# Mutating an antibody Fv against a protease inhibitor I42 family protein

The starting design is an antibody Fv modelled against a protease inhibitor I42 family protein from an unclassified Acinetobacter, possibly a single domain of it.

Target sequence: MTKKVILSLMSSVMILTGCQTSLLGQKKPQADFVYTNQQKCENPVQLKVGQTFRFNAAENVTTGYYWALTSFDDTLLKVEQSYVSDYAKPNMVGVGGTKSFIFTALKSGQTAIELHHGRGGSRYDSVSWQCKIQISDAIQ

Starting design: VH: QVQLVQSGAEVKKTGSSVKVSCKASGYTFTSYNIHWVRQAPGQALEWMGHFWPKDDLPKYNDKFKGRVTLTVDRSMSTAYMELSSLRSEDTAMYYCKTGTFDFDYWGQGTMVTVSS VL: DIVMTQSPDSLAVSLGERATINCKSSQSSQSSQGIDIIITWYQQKPGQPPKLLIYWNDVRDSGVPDRFSGSGSGTDFTLTISSLQAEDVAVYYCQNINSSRYTFGQGTKVEIK

Predicted complex (target, then binder):
Amino acid sequence: MTKKVILSLMSSVMILTGCQTSLLGQKKPQADFVYTNQQKCENPVQLKVGQTFRFNAAENVTTGYYWALTSFDDTLLKVEQSYVSDYAKPNMVGVGGTKSFIFTALKSGQTAIELHHGRGGSRYDSVSWQCKIQISDAIQ
Amino acid sequence: QVQLVQSGAEVKKTGSSVKVSCKASGYTFTSYNIHWVRQAPGQALEWMGHFWPKDDLPKYNDKFKGRVTLTVDRSMSTAYMELSSLRSEDTAMYYCKTGTFDFDYWGQGTMVTVSS
Amino acid sequence: DIVMTQSPDSLAVSLGERATINCKSSQSSQSSQGIDIIITWYQQKPGQPPKLLIYWNDVRDSGVPDRFSGSGSGTDFTLTISSLQAEDVAVYYCQNINSSRYTFGQGTKVEIK
């Protein structure tokens, strides 16, 4: 349902407000819920079994900064990660991109997700993003 | 200065329960998870579970299924680990620790001895 | 279950010589396929809690001497002590900090030959 609204193209709010940087930018895989590291989690995020939750954040590994998934419950959530470069051009200057963690709800229950963005070798540059997740039985 | 101070040593009989406390100071208690790790004499470290204090939620190692209960008292900045139905093989040093990369502080340990 | 296997179980190394400890993960769970394994290395001396040496595979904690280094990726990781000192006699543990499972290796005892 939500994804069809975006596909309408005339009112693609998520595309216009997301991490997209160009008019010709490709939409990232859609999810039922989408957050960036700059948005507070709605604690809790309400998922139904089979729904997806996507976390997107800027990452440029040439700076030494990485996003790590440090805590979740793998009996309740399945996770996949991906990375998409900002632009598919030669890396003469260390091009960044978007790191994504995509969670799929497997079973009802409560859990939390904890992500950290940090620079190796510097304990003072790390930040965390944490979100409580409530999963209920399948979509009615 | 970050400090985790645990409750004192315990001697318990098989079949009973033990509850170990871990009082945290020197940081914002809800900013970091609290992990519980045990070590039987001469044996390896074993992760028991952790608690998300911000979300008031535990995560357990399935190995201890149903015997471990983790709780916190946020007003006292204190974490608790309760292990029930004690067996002699539960004789171990029990540690609490913080669980974020270079924010890695350990309690002094609580020796729990279980005898028949 | 994810198993972290260290090798060797023990080793004796002469002062000033290189000590090498390996840590291997059995695999990631199906719920976290494609998530990188992140290793933490601990040093534990008798009667003390473990002390952090290396986090995020190869980052030395503040105050850890340069002779300690971590390396590896995927499922195979290594702790190296380039020039063993007397104070390095300890048991060393790797730990997988993949977000759902925090399994320790069985430990490697390092002694002076």

Residues are numbered sequentially along each chain; binder residues are labelled VH or VL. VH CDR-H2 lies on the target strands bearing A112 and Q130, while CDR-H3 reaches target T70, H116 and R123. VL CDR-L3 follows target L69 to D74, CDR-L1 meets target V79 and Q81, and CDR-L2 covers target Y66 and A68.

All structures and binding effects here are computed, not measured. Each trial mutates the best design so far, called the baseline.

## 1. VH K59E

VH K59, in CDR-H2, forms a salt bridge with target D73. Once K59E is introduced, the Fv is predicted to become a much weaker binder. No reliable pose emerges. Glutamate would face the acidic target D73 and D74, so charge repulsion is a likely cause.

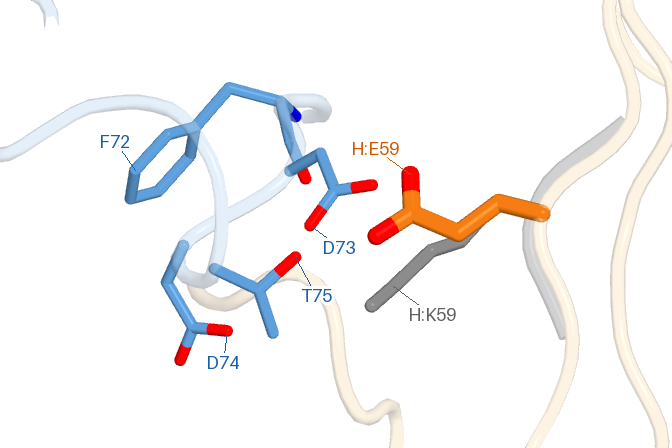
VH K59E, overlaid on the baseline pose near target D73 and D74, with the old side chain gray, the new one orange and target residues blue. Throughout, dashed lines are the polar contacts of just the one model drawn; the text counts only contacts that most of the models share.

## 2. VL Y55H

The framework residue VL Y55 only grazes target G121 and S122. In the Y55H variant, predicted recognition of the target improves, making it the new baseline. Histidine packs on target G121 and hydrogen-bonds to its backbone, while neighboring VL W56 gains contact with target H116 and G120. A smaller side chain may let this loop settle closer.

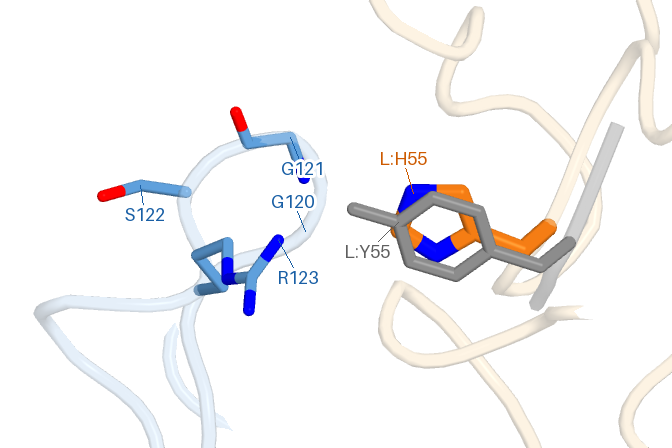
VL Y55H beside target G120, G121 and S122.

## 3. VH H50N and F101L

VH H50, in CDR-H2, hydrogen-bonds to target S71, and VH F101, in CDR-H3, packs on target T70 and H116. Carrying H50N and F101L, the binder is severely impaired in predicted binding. Leucine keeps both packing partners, but asparagine makes no lasting contact, and VH D55 loses its hydrogen bonds to target Q130 and K132. Either smaller residue could be loosening the interface.

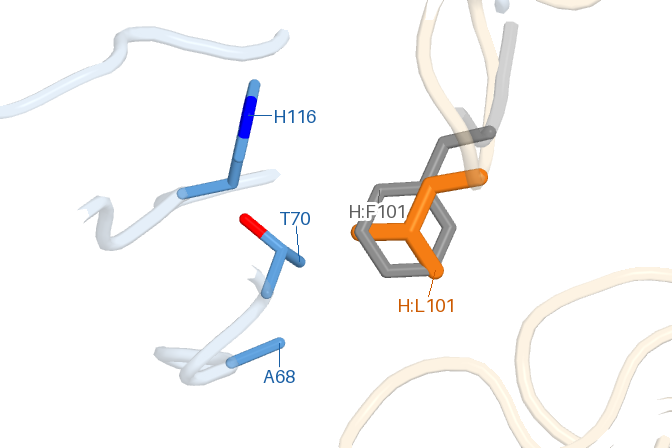
VH F101L with target A68, T70 and H116.

## 4. VH T100H

VH T100, in CDR-H3, has no persistent contact with the target. The computed effect of T100H on binding is neutral, and the baseline stands. Histidine also fails to engage, which probably explains the tolerance, although VL W56 loses contact with target H116.

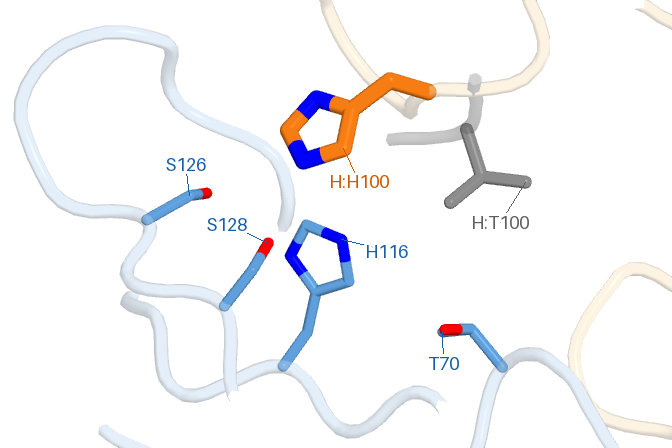
VH T100H near target T70, H116 and S126.

## 5. VH H50Q and VL I35Y

H50Q replaces the VH histidine bonded to target S71, and I35Y replaces a VL CDR-L1 residue nestled against target V79, Q81 and F101. Modelling places the pair far below the baseline. With no trustworthy pose, the cause is uncertain: tyrosine may crowd a largely hydrophobic patch, or glutamine may substitute poorly for the ring.

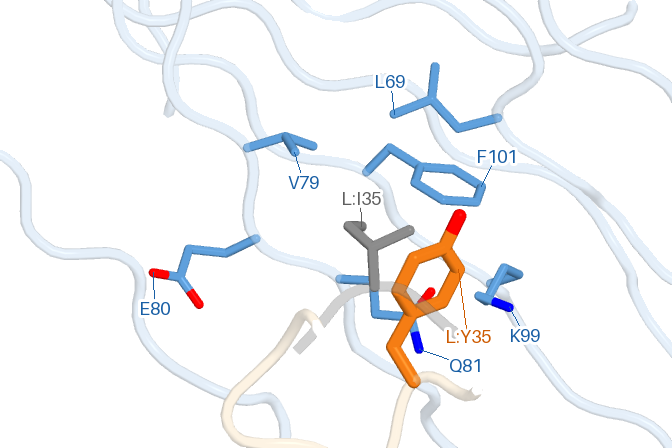
VL I35Y, overlaid on the baseline pose, with target V79, Q81 and F101.

## 6. VL N98R

VL N98, in CDR-L3, hydrogen-bonds to the backbone of target L69. With N98R introduced, the Fv is expected to bind much more weakly. Arginine finds no stable partner, VL S100 stops packing on target F72, and VL Y102 loses its bond to target S71. The long, charged side chain probably disturbs the close fit of CDR-L3.

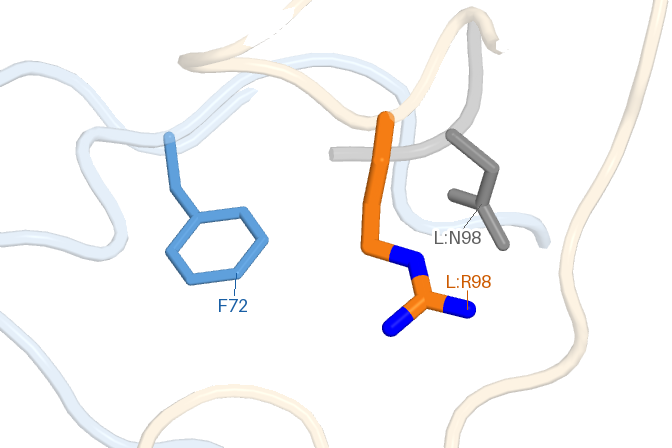
VL N98R near target F72, with the earlier binder overlaid on the variant's pose.

## 7. VH K54S and D55L

In CDR-H2, VH K54 brushes target Q130, while VH D55 packs on target A112 and K132 and hydrogen-bonds to Q130 and K132. In the K54S/D55L variant, predicted recognition roughly equals that of the baseline, which is retained. Serine now bonds to target Q130, and leucine keeps only the backbone bond to K132. VH K59 also loses its salt bridge, suggesting that repulsion mattered more in trial 1 than the missing bridge.

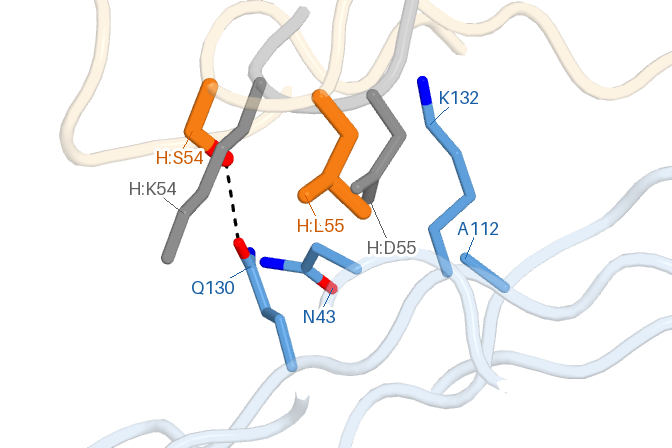
VH K54S and D55L with target A112, Q130 and K132.

## 8. VH L57V and F101Y

VH L57, in CDR-H2, rests on target Q110, T111 and K132, and VH F101 on target T70 and H116. Carrying L57V and F101Y, the binder is greatly impaired in modelled binding. No dependable pose results. Valine may fall short of the strands, or the tyrosine hydroxyl may lack room; the trial cannot separate the two.

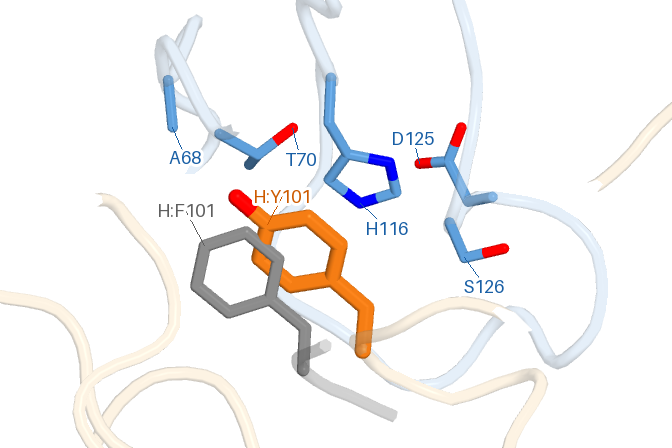
VH F101Y with target A68, T70 and H116.

## 9. VL S31D and W56L

VL S31, in CDR-L1, contacts target D74 and pairs with the V79 backbone. VL W56, in CDR-L2, spans target Y66, A68, H116 and G120. The prediction for S31D with W56L is strongly unfavorable, and the binding mode is unresolved. Aspartate would bring negative charge near target D74, and leucine offers far less surface than tryptophan; either could be responsible.

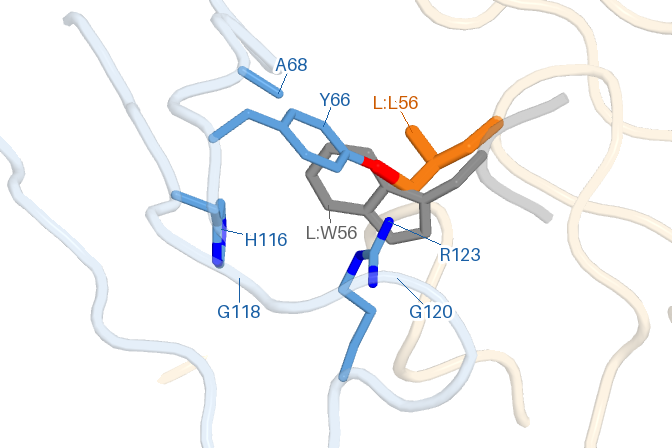
VL W56L with target Y66, A68, H116 and G120.

## 10. VL D58S

VL D58, in CDR-L2, makes no sustained target contact. Computation places D58S about level with the baseline, which stays unchanged. Serine is equally disengaged, as would suit a position outside the interface.

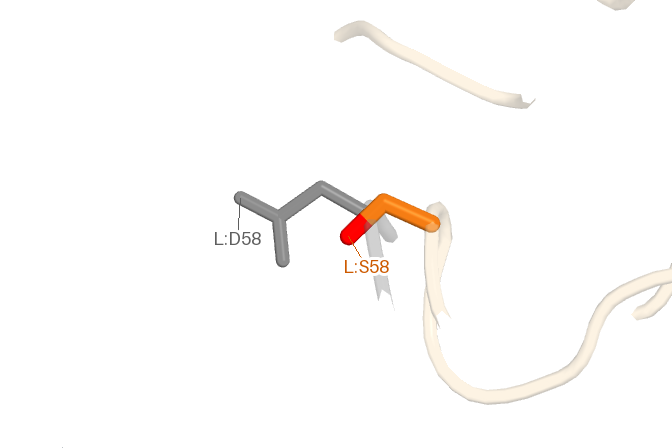
VL D58S, with no target residue close enough to be drawn.

## 11. VH D55F

VH D55 packs on target A112 and K132, with hydrogen bonds to Q130 and K132. Once D55F is introduced, the Fv becomes a tighter predicted binder and the new baseline. Phenylalanine gives up those bonds but lies across target A112, Q130, C131 and K132. Elsewhere, VH D102 trades packing on target R123 for a bond to S122. Broad ring packing probably explains the gain, since leucine, tried alongside K54S, covered no such surface.

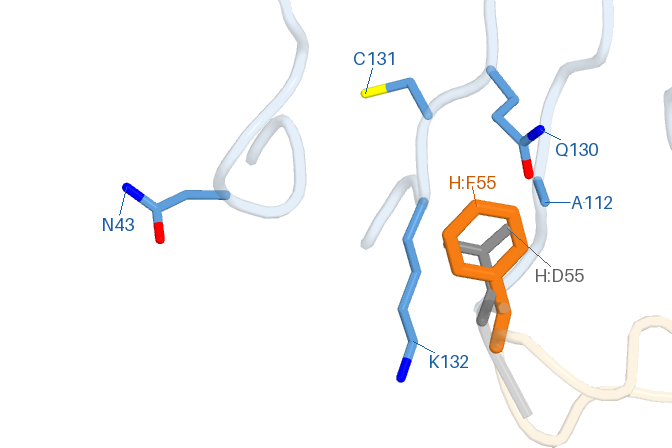
VH D55F with target A112, Q130, C131 and K132.

## 12. VL D36N

VL D36, in CDR-L1, hydrogen-bonds to target Q81. In the D36N variant, computed recognition is about equal to that of the baseline, so the mutation is dropped. Asparagine only skims target Q81, and a few VH contacts lapse. The original bond appears to contribute little.

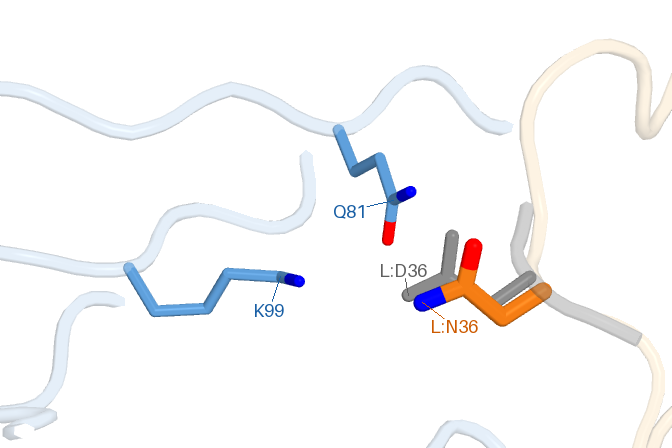
VL D36N with target Q81 and K99.

## 13. VL H55V

In the current baseline, VL H55 packs on target G121 and bonds to the G120 backbone. Carrying H55V, the binder is essentially unchanged in predicted binding, and histidine is kept. Valine packs on target G120 and the pose shifts, with VH N33 exchanging its bond to target E114 for one to S71. Histidine's hydrogen bond thus seems dispensable, and being smaller than tyrosine may matter more.

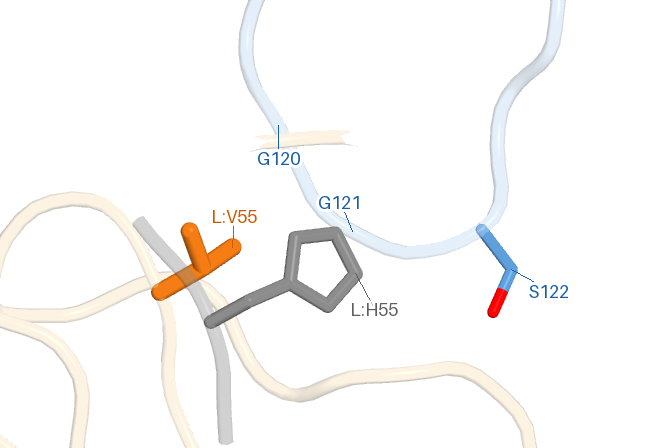
VL H55V beside target G120, G121 and S122.

## 14. VL S31R and S99G

VL S31 pairs with the target V79 backbone, while VL S99, in CDR-L3, now only lightly touches target L69 to F72. The modelled effect of S31R with S99G is favorable, and both enter the baseline. Arginine keeps the V79 pairing, bonds to the target D74 backbone and packs on D74, K78 and L106. Glycine forms backbone-to-backbone hydrogen bonds with target L69 and F72, and VH K59 gains contacts with S71 and F72. Arginine's reach and glycine's closer approach could each help, but neither is tested alone.

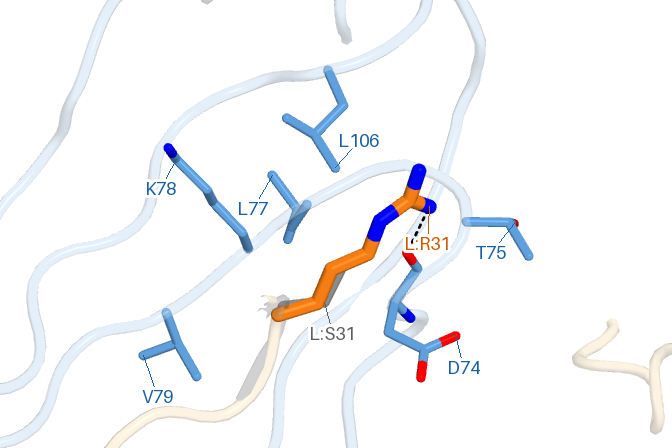
VL S31R with target D74, K78, V79 and L106.

## 15. VH L57G and F101I

VH L57 lies on target Q110, T111 and K132, and VH F101 now covers target T70, H116 and G121. Prediction puts L57G with F101I far below the baseline. Glycine has no regular contact, isoleucine retains only target T70, and VH K59 lets go of S71 and F72. Reduced packing at one or both sites likely outweighs a few contacts gained elsewhere.

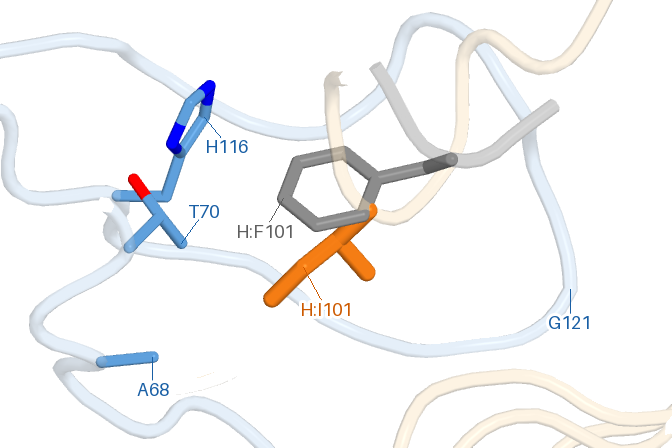
VH F101I with target T70, H116 and G121.

## 16. VH L57D and VL W56F

VH L57 packs on target Q110, T111 and K132. VL W56 hydrogen-bonds to target Y66 and covers Y66, A68, H116, G120 and G121. Once L57D and W56F are introduced, the Fv is predicted to be a weaker binder, and the baseline holds. The pose shifts, with aspartate bonding to target T111 and the A112 backbone. Phenylalanine touches target Y66 and G118 to G120 but loses A68, H116, G121 and the hydrogen bond. The new contacts apparently do not compensate, though either mutation may carry the cost.

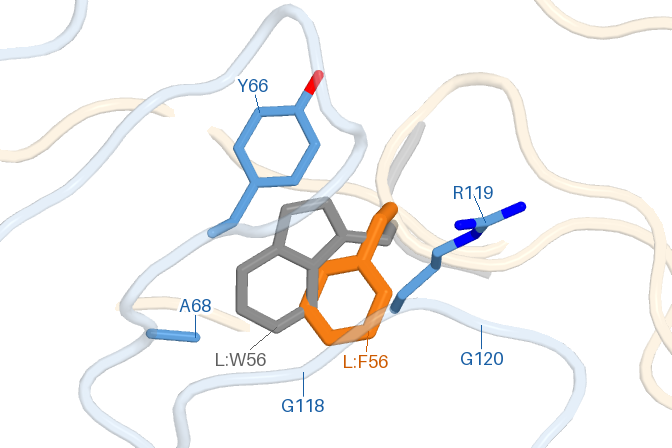
VL W56F with target Y66, A68 and G118 to G120, with the earlier binder overlaid on the variant's pose.

## The final design and what the predictions favor

The best design, from trial 14, carries VH D55F with VL S31R, Y55H and S99G. It is predicted to bind far better than the starting design, with a confidently modelled interface.

Final design: VH: QVQLVQSGAEVKKTGSSVKVSCKASGYTFTSYNIHWVRQAPGQALEWMGHFWPKFDLPKYNDKFKGRVTLTVDRSMSTAYMELSSLRSEDTAMYYCKTGTFDFDYWGQGTMVTVSS VL: DIVMTQSPDSLAVSLGERATINCKSSQSSQRSQGIDIIITWYQQKPGQPPKLLIHWNDVRDSGVPDRFSGSGSGTDFTLTISSLQAEDVAVYYCQNINGSRYTFGQGTKVEIK

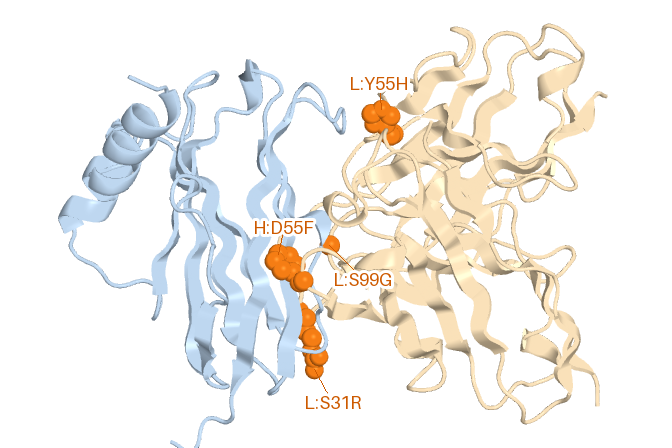
The final complex, with the target pale blue, the binder pale orange and side chains that differ from the start as orange spheres.

The predictions favor broad aromatic packing on this target's strands, most clearly phenylalanine at VH 55 over target A112 and Q130 to K132. They also support keeping VH F101 on target T70 and H116, VL W56 on Y66 and A68, VH L57 on Q110 and T111, VL I35 on V79, and VH H50 bonded to S71. Every replacement of these five fares worse, though always within a double mutant.

Along target L69 to F72, the models prefer compact residues that bond to the backbone, namely VL N98 and G99, the latter tested only together with VL R31. Beside target G120 and G121, histidine at VL 55 is favored over tyrosine, and valine does about as well. The acidic target D73 and D74 suit basic neighbors, as at VH K59, VL R31 and VL R101.

The changes to avoid are negative charge near that acidic loop, a long charged residue at VL 98 and, probably, smaller side chains at the main packing sites. The substitutions tried at VH 100, VL 36 and VL 58 make little predicted difference.